User: How can a small protein grip a site made of greasy helix surfaces and an exposed strand edge, with acidic side chains close by? The target is the HTH-type transcriptional regulator LeuO, and the binder has 73 residues.

Target sequence: MHNIDIESVDLNLLRVFVALIEEGGASRAALRLGVTQPAVSAALARLREIYADPLFERTGRGLRPTVRANELAPLIGEALNRCRQALALSVAGKDIKGRTITVGLSDDAEIALGQGLLALVDKHLDGLRILFRQTHSGLVQDMLMRHQVDIAVSAGGLSSP

Starting binder: SRKEEIKKRYRELFKSGKLYIFRRTDDPDKPIKSFNPKDPGKLKVIEDFGSFNEQQIIEVILLLIEFLLEDDN

Predicted starting complex, target first:
């Protein structure tokens, strides 16, 4: 049984894989990544060794993913998206101090959620302030569009005033 | 207590798919997006690292709200 050790794999190879999936050709993938076509070709060769699959086949002037590549695409795409989210959260952690997010809640929703939300925000989003504003389903759309709240919680669908 | 009854009611609304969470979007054709915790993929991965960090904070707050509604302390 041959196990691939994630610590021994150059994870930038996954960026190349996603670029090839989305662009459909090595030239456009290279442009998107800011690298040369030979660098993309070398990365694809490494990916082929890792997955023991061609991953992409030539179709005239472009590349078509194999069945294996199509199966991998959502998994690799999700992994990279999680990495992007983690990096964005790190930047947000530095940029959130002193910022205010206004949450629209009914009186009952504030009773149900308010203190718990404040405790979790204080624990996980240090420096972020939460402001509660009273809402109900008839006001939610207007308050969101007028930037009076940033999010709203409602027991029911969206209603027009 | 009355507080505990209200919390129980909101957990039931959440579990039955009748609790909605709304936010603005940058799409002028769909300026408001609703989030129903019963939908698969209810949290979206943020794909633009150089853009609006407020959206990222809102997504974390939505996750915290979901955690409160699912967890019985």
């Amino acid at each position: 049984m041959h196990n691939i050790d994630i610590e021994s794999v150059d994870l930038n190879l996954l960026r190349v894989f996603v670029a090839l999936i989305e662009e459909g050709g090595a030239s456009r993938a290279a442009l998107r990544l800011g690298v040369t076509q030979p660098a993309v070709s070398a990365a694809l060769a490494r990916l082929r060794e890792i997955y023991a699959d061609p991953l992409f086949e030539r179709t005239g002037r472009g590349l078509r993913p194999t069945v294996r590549a199509n199966e991998l695409a959502p998994l690799i795409g999700e992994a990279l998206n999680r990495c992007r989210q983690a990096l964005a959260l790190s930047v947000a952690g530095k940029d959130i101090k002193g910022r205010t997010i206004t949450v629209g809640l009914s009186d009952d929703a504030e009773i149900a959620l308010g203190q718990g939300l404040l405790a979790l925000v204080d624990k996980h989003l240090d420096g972020l302030r939460i402001l509660f504003r009273q809402t109900h389903s008839g006001l939610v759309q207007d308050m969101l569009m007028r930037h009076q709240v940033d999010i709203a919680v409602s027991a029911g669908g969206l209603s027009s005033p | 207590s009355r507080k505990e009854e209200i919390k129980k009611r909101y957990r039931e609304l959440f579990k039955s798919g009748k609790l909605y969470i709304f936010r603005r979007t940058d799409d002028p054709d769909k300026p408001i997006k609703s989030f129903n915790p019963k939908d698969p993929g209810k949290l979206k991965v943020i794909e633009d690292f150089g853009s609006f960090n407020e959206q990222q904070i809102i997504e974390v707050i939505l996750l915290l709200i979901e955690f409160l509604l699912e967890d019985d302390n």

Model: Such a site calls for burying nonpolar surface while giving the polar groups partners. The starting binder lays helices 1 and 3 against target helices and pairs strand 1 with the target's strand. All structures and outcomes here are computed predictions, unconfirmed by experiment. Each mutant is compared with the reference, the best design so far.

User: What happens with L19N, I32S and L68M together?

Model: The calculation strongly disfavors this mutant. In the reference, Leu19 touches target Val153 and Ala155, Ile32 nestles among Gln141, Leu144, Met145 and Leu158, and Leu68 meets Gly116, Leu117 and Leu120. The mutant has no reliable placement. Polar side chains at two nonpolar contacts are a plausible cause, but the replacements cannot be separated.

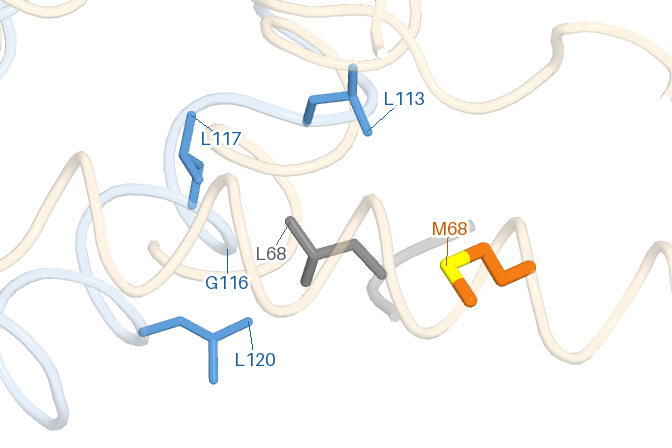
L68M overlaid on the earlier pose near Leu113, Gly116, Leu117 and Leu120, with the old side chain gray, the new one orange and target residues blue. Throughout, dashed lines are the polar contacts of just the one model drawn; the text follows the consensus of the predictions, so the two can differ.

User: And I58L, in helix 3?

Model: It is a predicted gain and becomes the reference. Ile58 rests on target Ile151, whereas Leu58 has no lasting contact and the binder shifts. The differently branched side chain may let the helix settle better, though the contacts do not establish this.

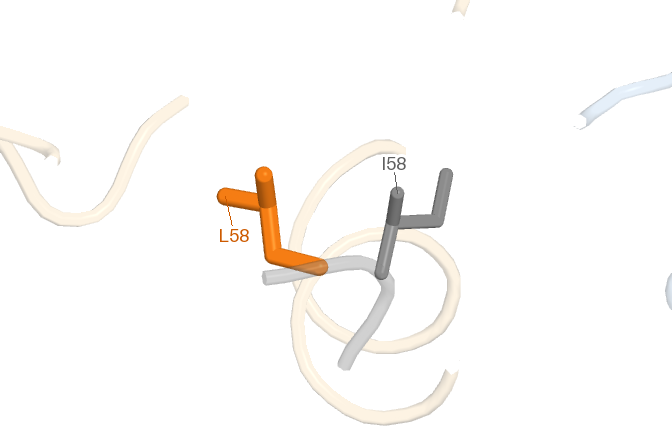
I58L, with the old binder overlaid on the new pose and no target residue close enough to draw.

User: What about P40L, in helix 2?

Model: The modelled interface deteriorates. Neither residue steadily touches the target, yet the binder moves: Leu19 leaves target Ala155 and Phe22 leaves Leu144, although Arg24 gains hydrogen bonds. Proline's rigidity may help hold the fold.

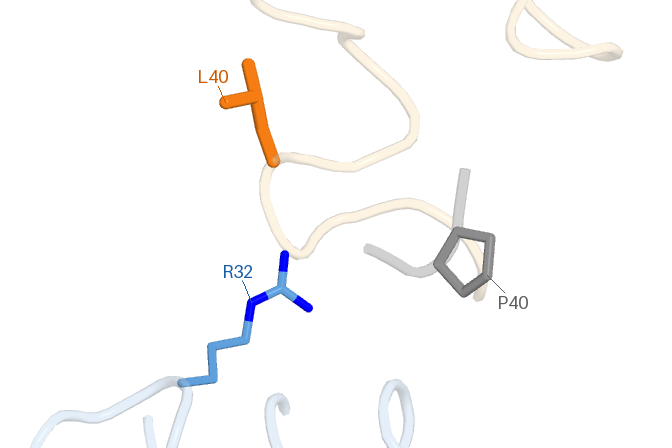
P40L near target Arg32, with the old binder overlaid on the new pose.

User: How does I6A fare?

Model: It is expected to hurt. Ile6, in helix 1, covers target Asp108 and Ala112; Ala6 touches Ile111 and Ala112 in a shifted pose. A methyl group probably fills this space less well, and the shift also brings binder Glu54 near the like charge of target Asp150.

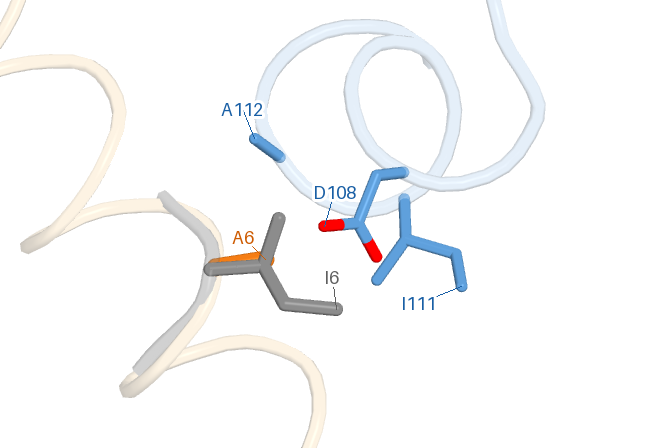
I6A near Asp108, Ile111 and Ala112, with the old binder overlaid on the new pose.

User: Suppose K7I, Y20F and E59K are combined.

Model: The modelled interface improves, and all three carry forward. Position 7 stays on target Ala112 and position 59 on Leu125. Phe20 keeps tyrosine's backbone hydrogen bond to Ser154 and its packing on Gly156 and Gly157. The pose shifts, bringing binder Phe52 onto target Arg99. Isoleucine plausibly suits nonpolar Ala112 better than lysine, but no single replacement can be credited.

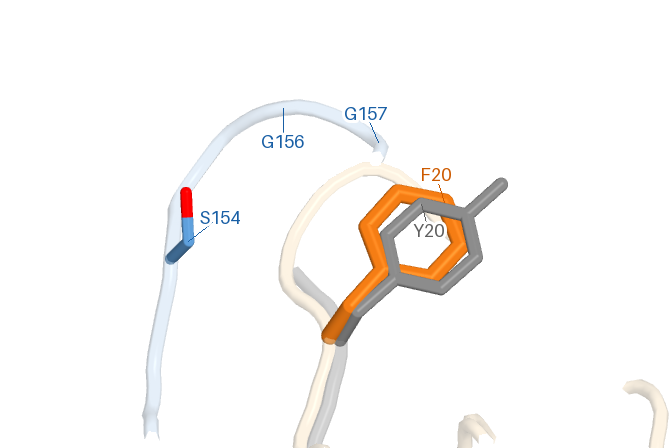
Y20F beside Ser154, Gly156 and Gly157.

User: What does S51R do?

Model: The score is essentially unchanged, so the reference stays. Ser51, in a loop, only grazes target Arg82, and Arg51 finds no regular partner. Binder Arg24 and Phe52 lose contact with Met145 and Arg99 respectively, at no evident cost.

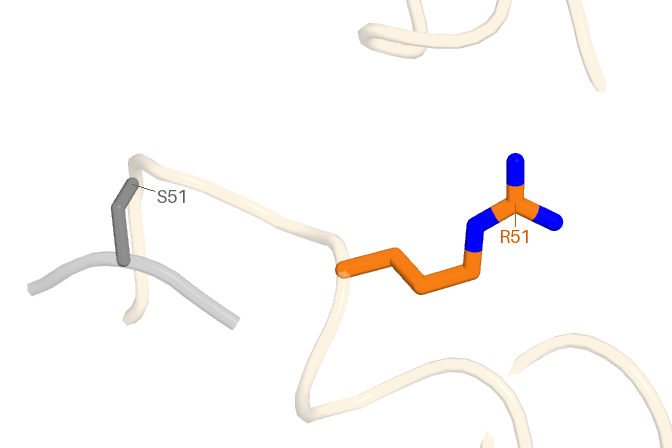
S51R, with the old binder overlaid on the new pose and no target residue in range.

User: And Y10R?

Model: That is a large predicted loss. Tyr10, in helix 1, lies across target Asp108, Ala109 and Ala112 and hydrogen-bonds to the Ala109 backbone. With arginine, no dependable pose emerges. Although Asp108 offers an opposite charge, a flexible cation apparently cannot replace the flat ring and its hydroxyl.

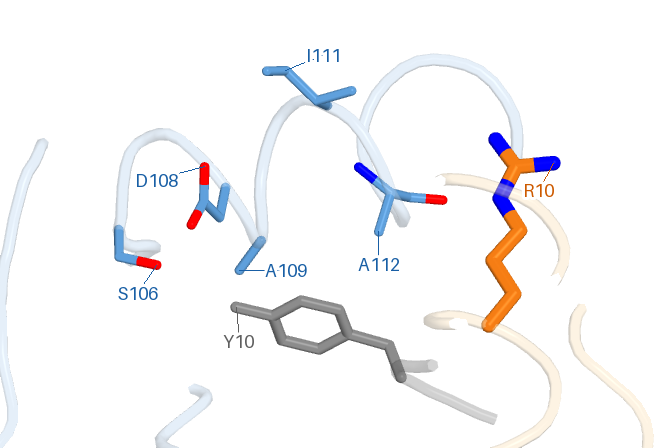
Y10R overlaid on the earlier pose near Asp108, Ala109 and Ala112.

User: How about F52Y?

Model: The calculation is indifferent. Phe52, in helix 3, leans on target Ile96 and Arg99, while Tyr52 keeps no steady contact. That packing therefore seems to contribute little, and phenylalanine stays.

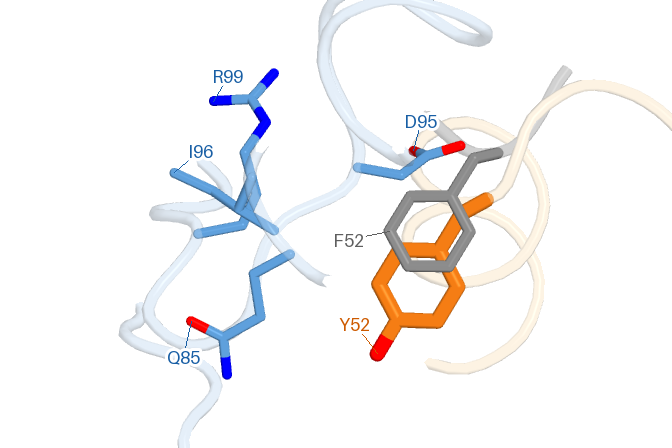
F52Y near Gln85, Asp95, Ile96 and Arg99.

User: What comes of R24S, in strand 1?

Model: It scores about level with the reference and is not kept. Arg24 touches target Leu144, Met145 and His147, hydrogen-bonding to the histidine. Ser24 retains Leu144 and forms a backbone hydrogen bond with Asp150. Strand pairing may compensate for the lost side chain.

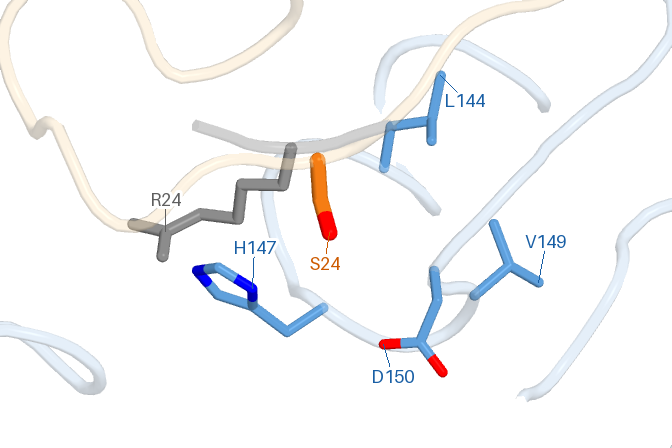
R24S near Leu144, His147, Val149 and Asp150, with the old binder overlaid on the new pose.

User: What is the result of L63H?

Model: It is far inferior by the score. Leu63, in helix 3, sits among target Leu120, Val121, His124 and Leu125. His63 holds none of these contacts, and the binder moves. A polar imidazole is probably a poor match for this largely aliphatic patch.

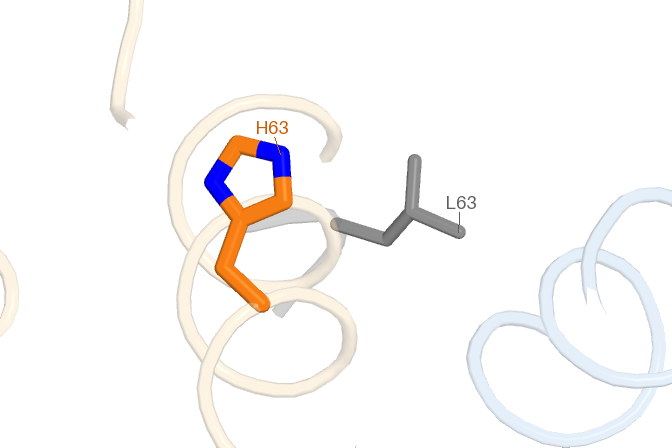
L63H, with the old binder overlaid on the new pose and no target residue near enough to show.

User: And R23F?

Model: The calculation favors it, making it the reference. Arg23, in strand 1, only brushes target Leu144 and Asp150; Phe23 brushes these and Ile151. Its neighbors change more: Phe22 gains packing on Ser154, and Arg24 trades its His147 hydrogen bond for backbone pairing with Asp150. Phenylalanine may help by seating the strand.

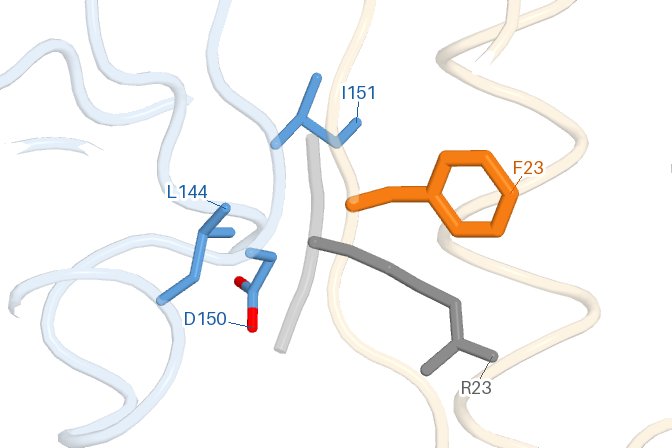
R23F beside Leu144, Asp150 and Ile151.

User: What does F20S do in that strand?

Model: It brings a predicted loss. Both residues make the backbone hydrogen bond to target Ser154, but with serine, Phe22 loses Gly157 and Arg24 stops packing on Asp150. An aromatic residue here, tyrosine or phenylalanine, may keep the strand in position.

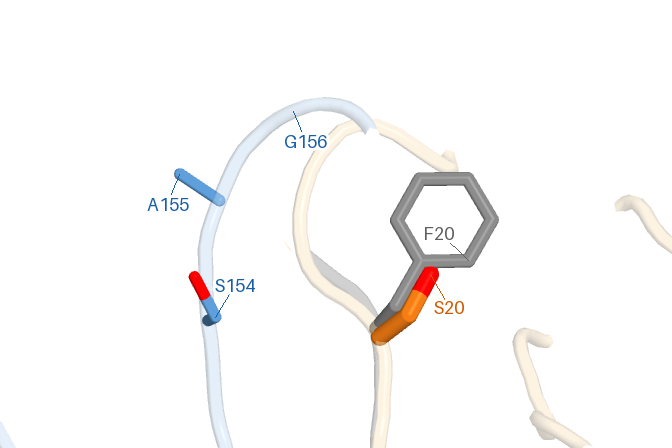
F20S beside Ser154, Ala155 and Gly156.

User: Does reversing a charge with E66K matter?

Model: It makes no clear difference to the calculation. Glu66, in helix 3, skims target Leu120, and Lys66 skims His124. Either charge seems acceptable at this rim position, and glutamate remains.

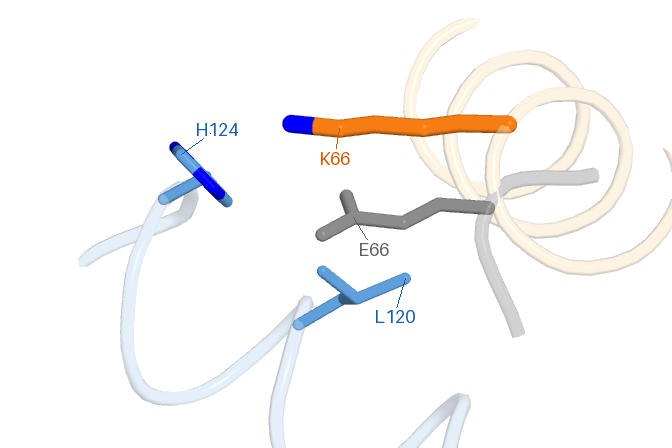
E66K near Leu120 and His124.

User: What about I6A with S34A and K42I?

Model: The modelled interface deteriorates sharply. Ile6 touches target Ala112, and Ala6 adds Ile111 as the pose shifts, while Arg24 loses its pairing with Asp150. Positions 34 and 42 have no steady contact before or after. I6A alone is unfavorable in an earlier reference, but each replacement's share here is unknown.

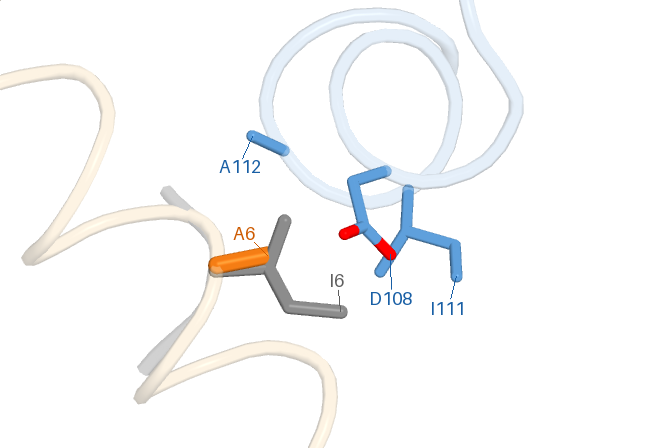
I6A near Asp108, Ile111 and Ala112, with the old binder overlaid on this mutant's pose.

User: And I6A with R11E and F52S?

Model: This too is a large predicted loss. Ala6 meets target Asp108 and Ile111 besides Ala112, Ser52 gives up phenylalanine's contact with Gln85, and position 11 stays out of contact. In the shifted pose, Tyr10 exchanges its hydrogen bond to Ala109 for one to Ser106. A displaced helix 1 may contribute, though the cause is not isolated.

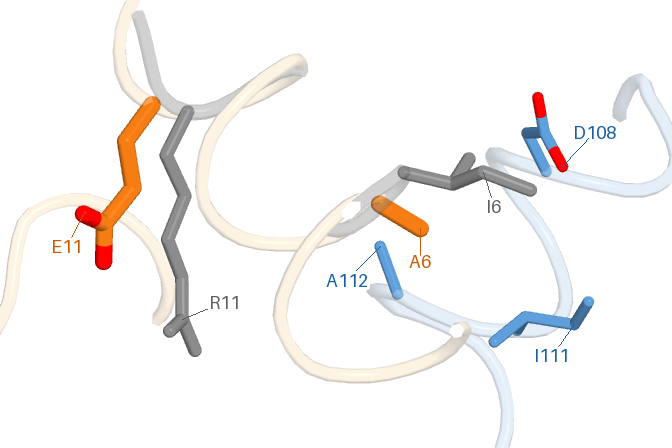
I6A and R11E with Asp108, Ile111 and Ala112, the old binder overlaid on the new pose.

User: How does R9K compare?

Model: It is neutral by the score and is left out. In the starting design, Arg9 forms a salt bridge with target Asp108, but in the reference it has no steady partner, and neither does lysine.

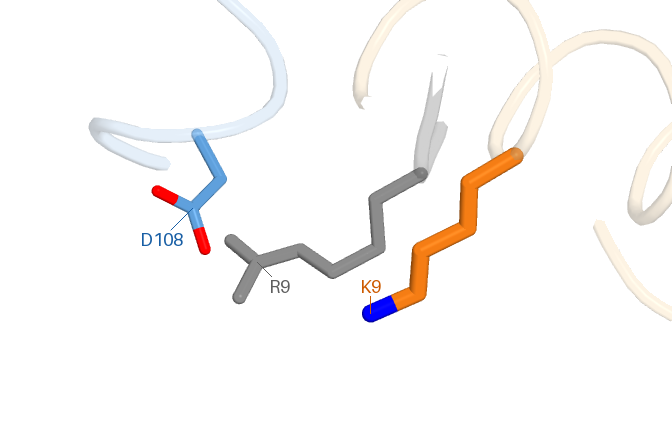
R9K near Asp108.

User: And E12D?

Model: The modelled interface is about as good as before, so glutamate stays. Neither acid at this helix 1 position engages the target, which may be why shortening it matters little.

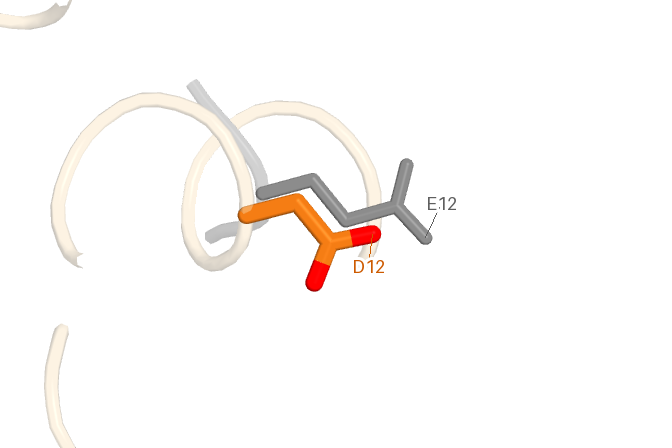
E12D, with no target residue close enough to draw.

User: What about D26M, in the loop after strand 1?

Model: It is disfavored by the calculation. Neither residue holds a target contact, and binder Gln56 merely moves from target Arg99 to Ile101. The contacts do not explain the loss.

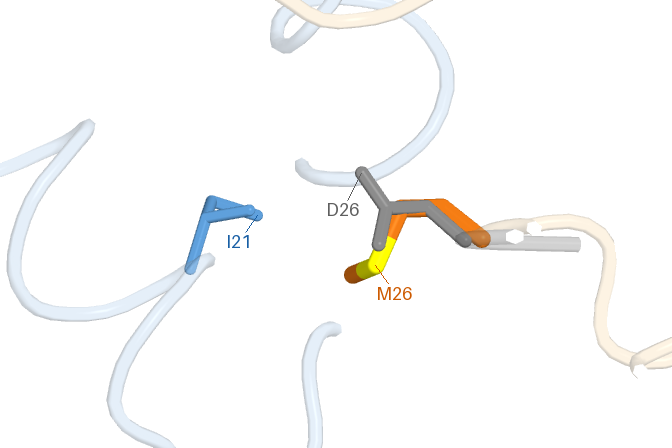
D26M near target Ile21, with the old binder overlaid on the new pose.

User: Which design is best overall, and what does this target want?

Model: The best carries K7I, Y20F, R23F, I58L and E59K. It is far superior to the start by the score, with a confidently predicted interface.

Final binder: SRKEEIIKRYRELFKSGKLFIFFRTDDPDKPIKSFNPKDPGKLKVIEDFGSFNEQQILKVILLLIEFLLEDDN

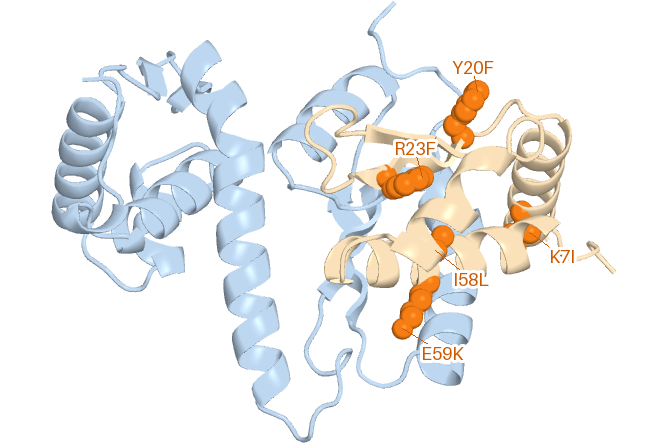
The final complex, with the target pale blue, the binder pale orange and the changed side chains as orange spheres.

The predictions favor three contact regions. In helix 1, they favor Tyr10 over the target's Asp108 to Ala112 stretch, with a bulky aliphatic residue at 6.

Along the target's strand, they favor backbone pairing from binder positions 20, 22 and 24 to Ser154, Ala152 and Asp150, with aromatics at 20 and 23, while 24 tolerates serine. Leu19, Phe22 and Ile32 add nonpolar packing, though none is tested alone.

In helix 3, they favor leucine at 58 and at 63, the latter against target Leu120, Val121 and Leu125. Binder Val60, Leu64, Phe67 and Leu68 extend that nonpolar face.

Peripheral positions 9, 12, 51 and 66 tolerate the polar replacements tried. The predictions argue against arginine at 10, histidine at 63, small side chains at 6 or 20, and assuming that residues without target contacts, such as Asp26 and Pro40, are free to change.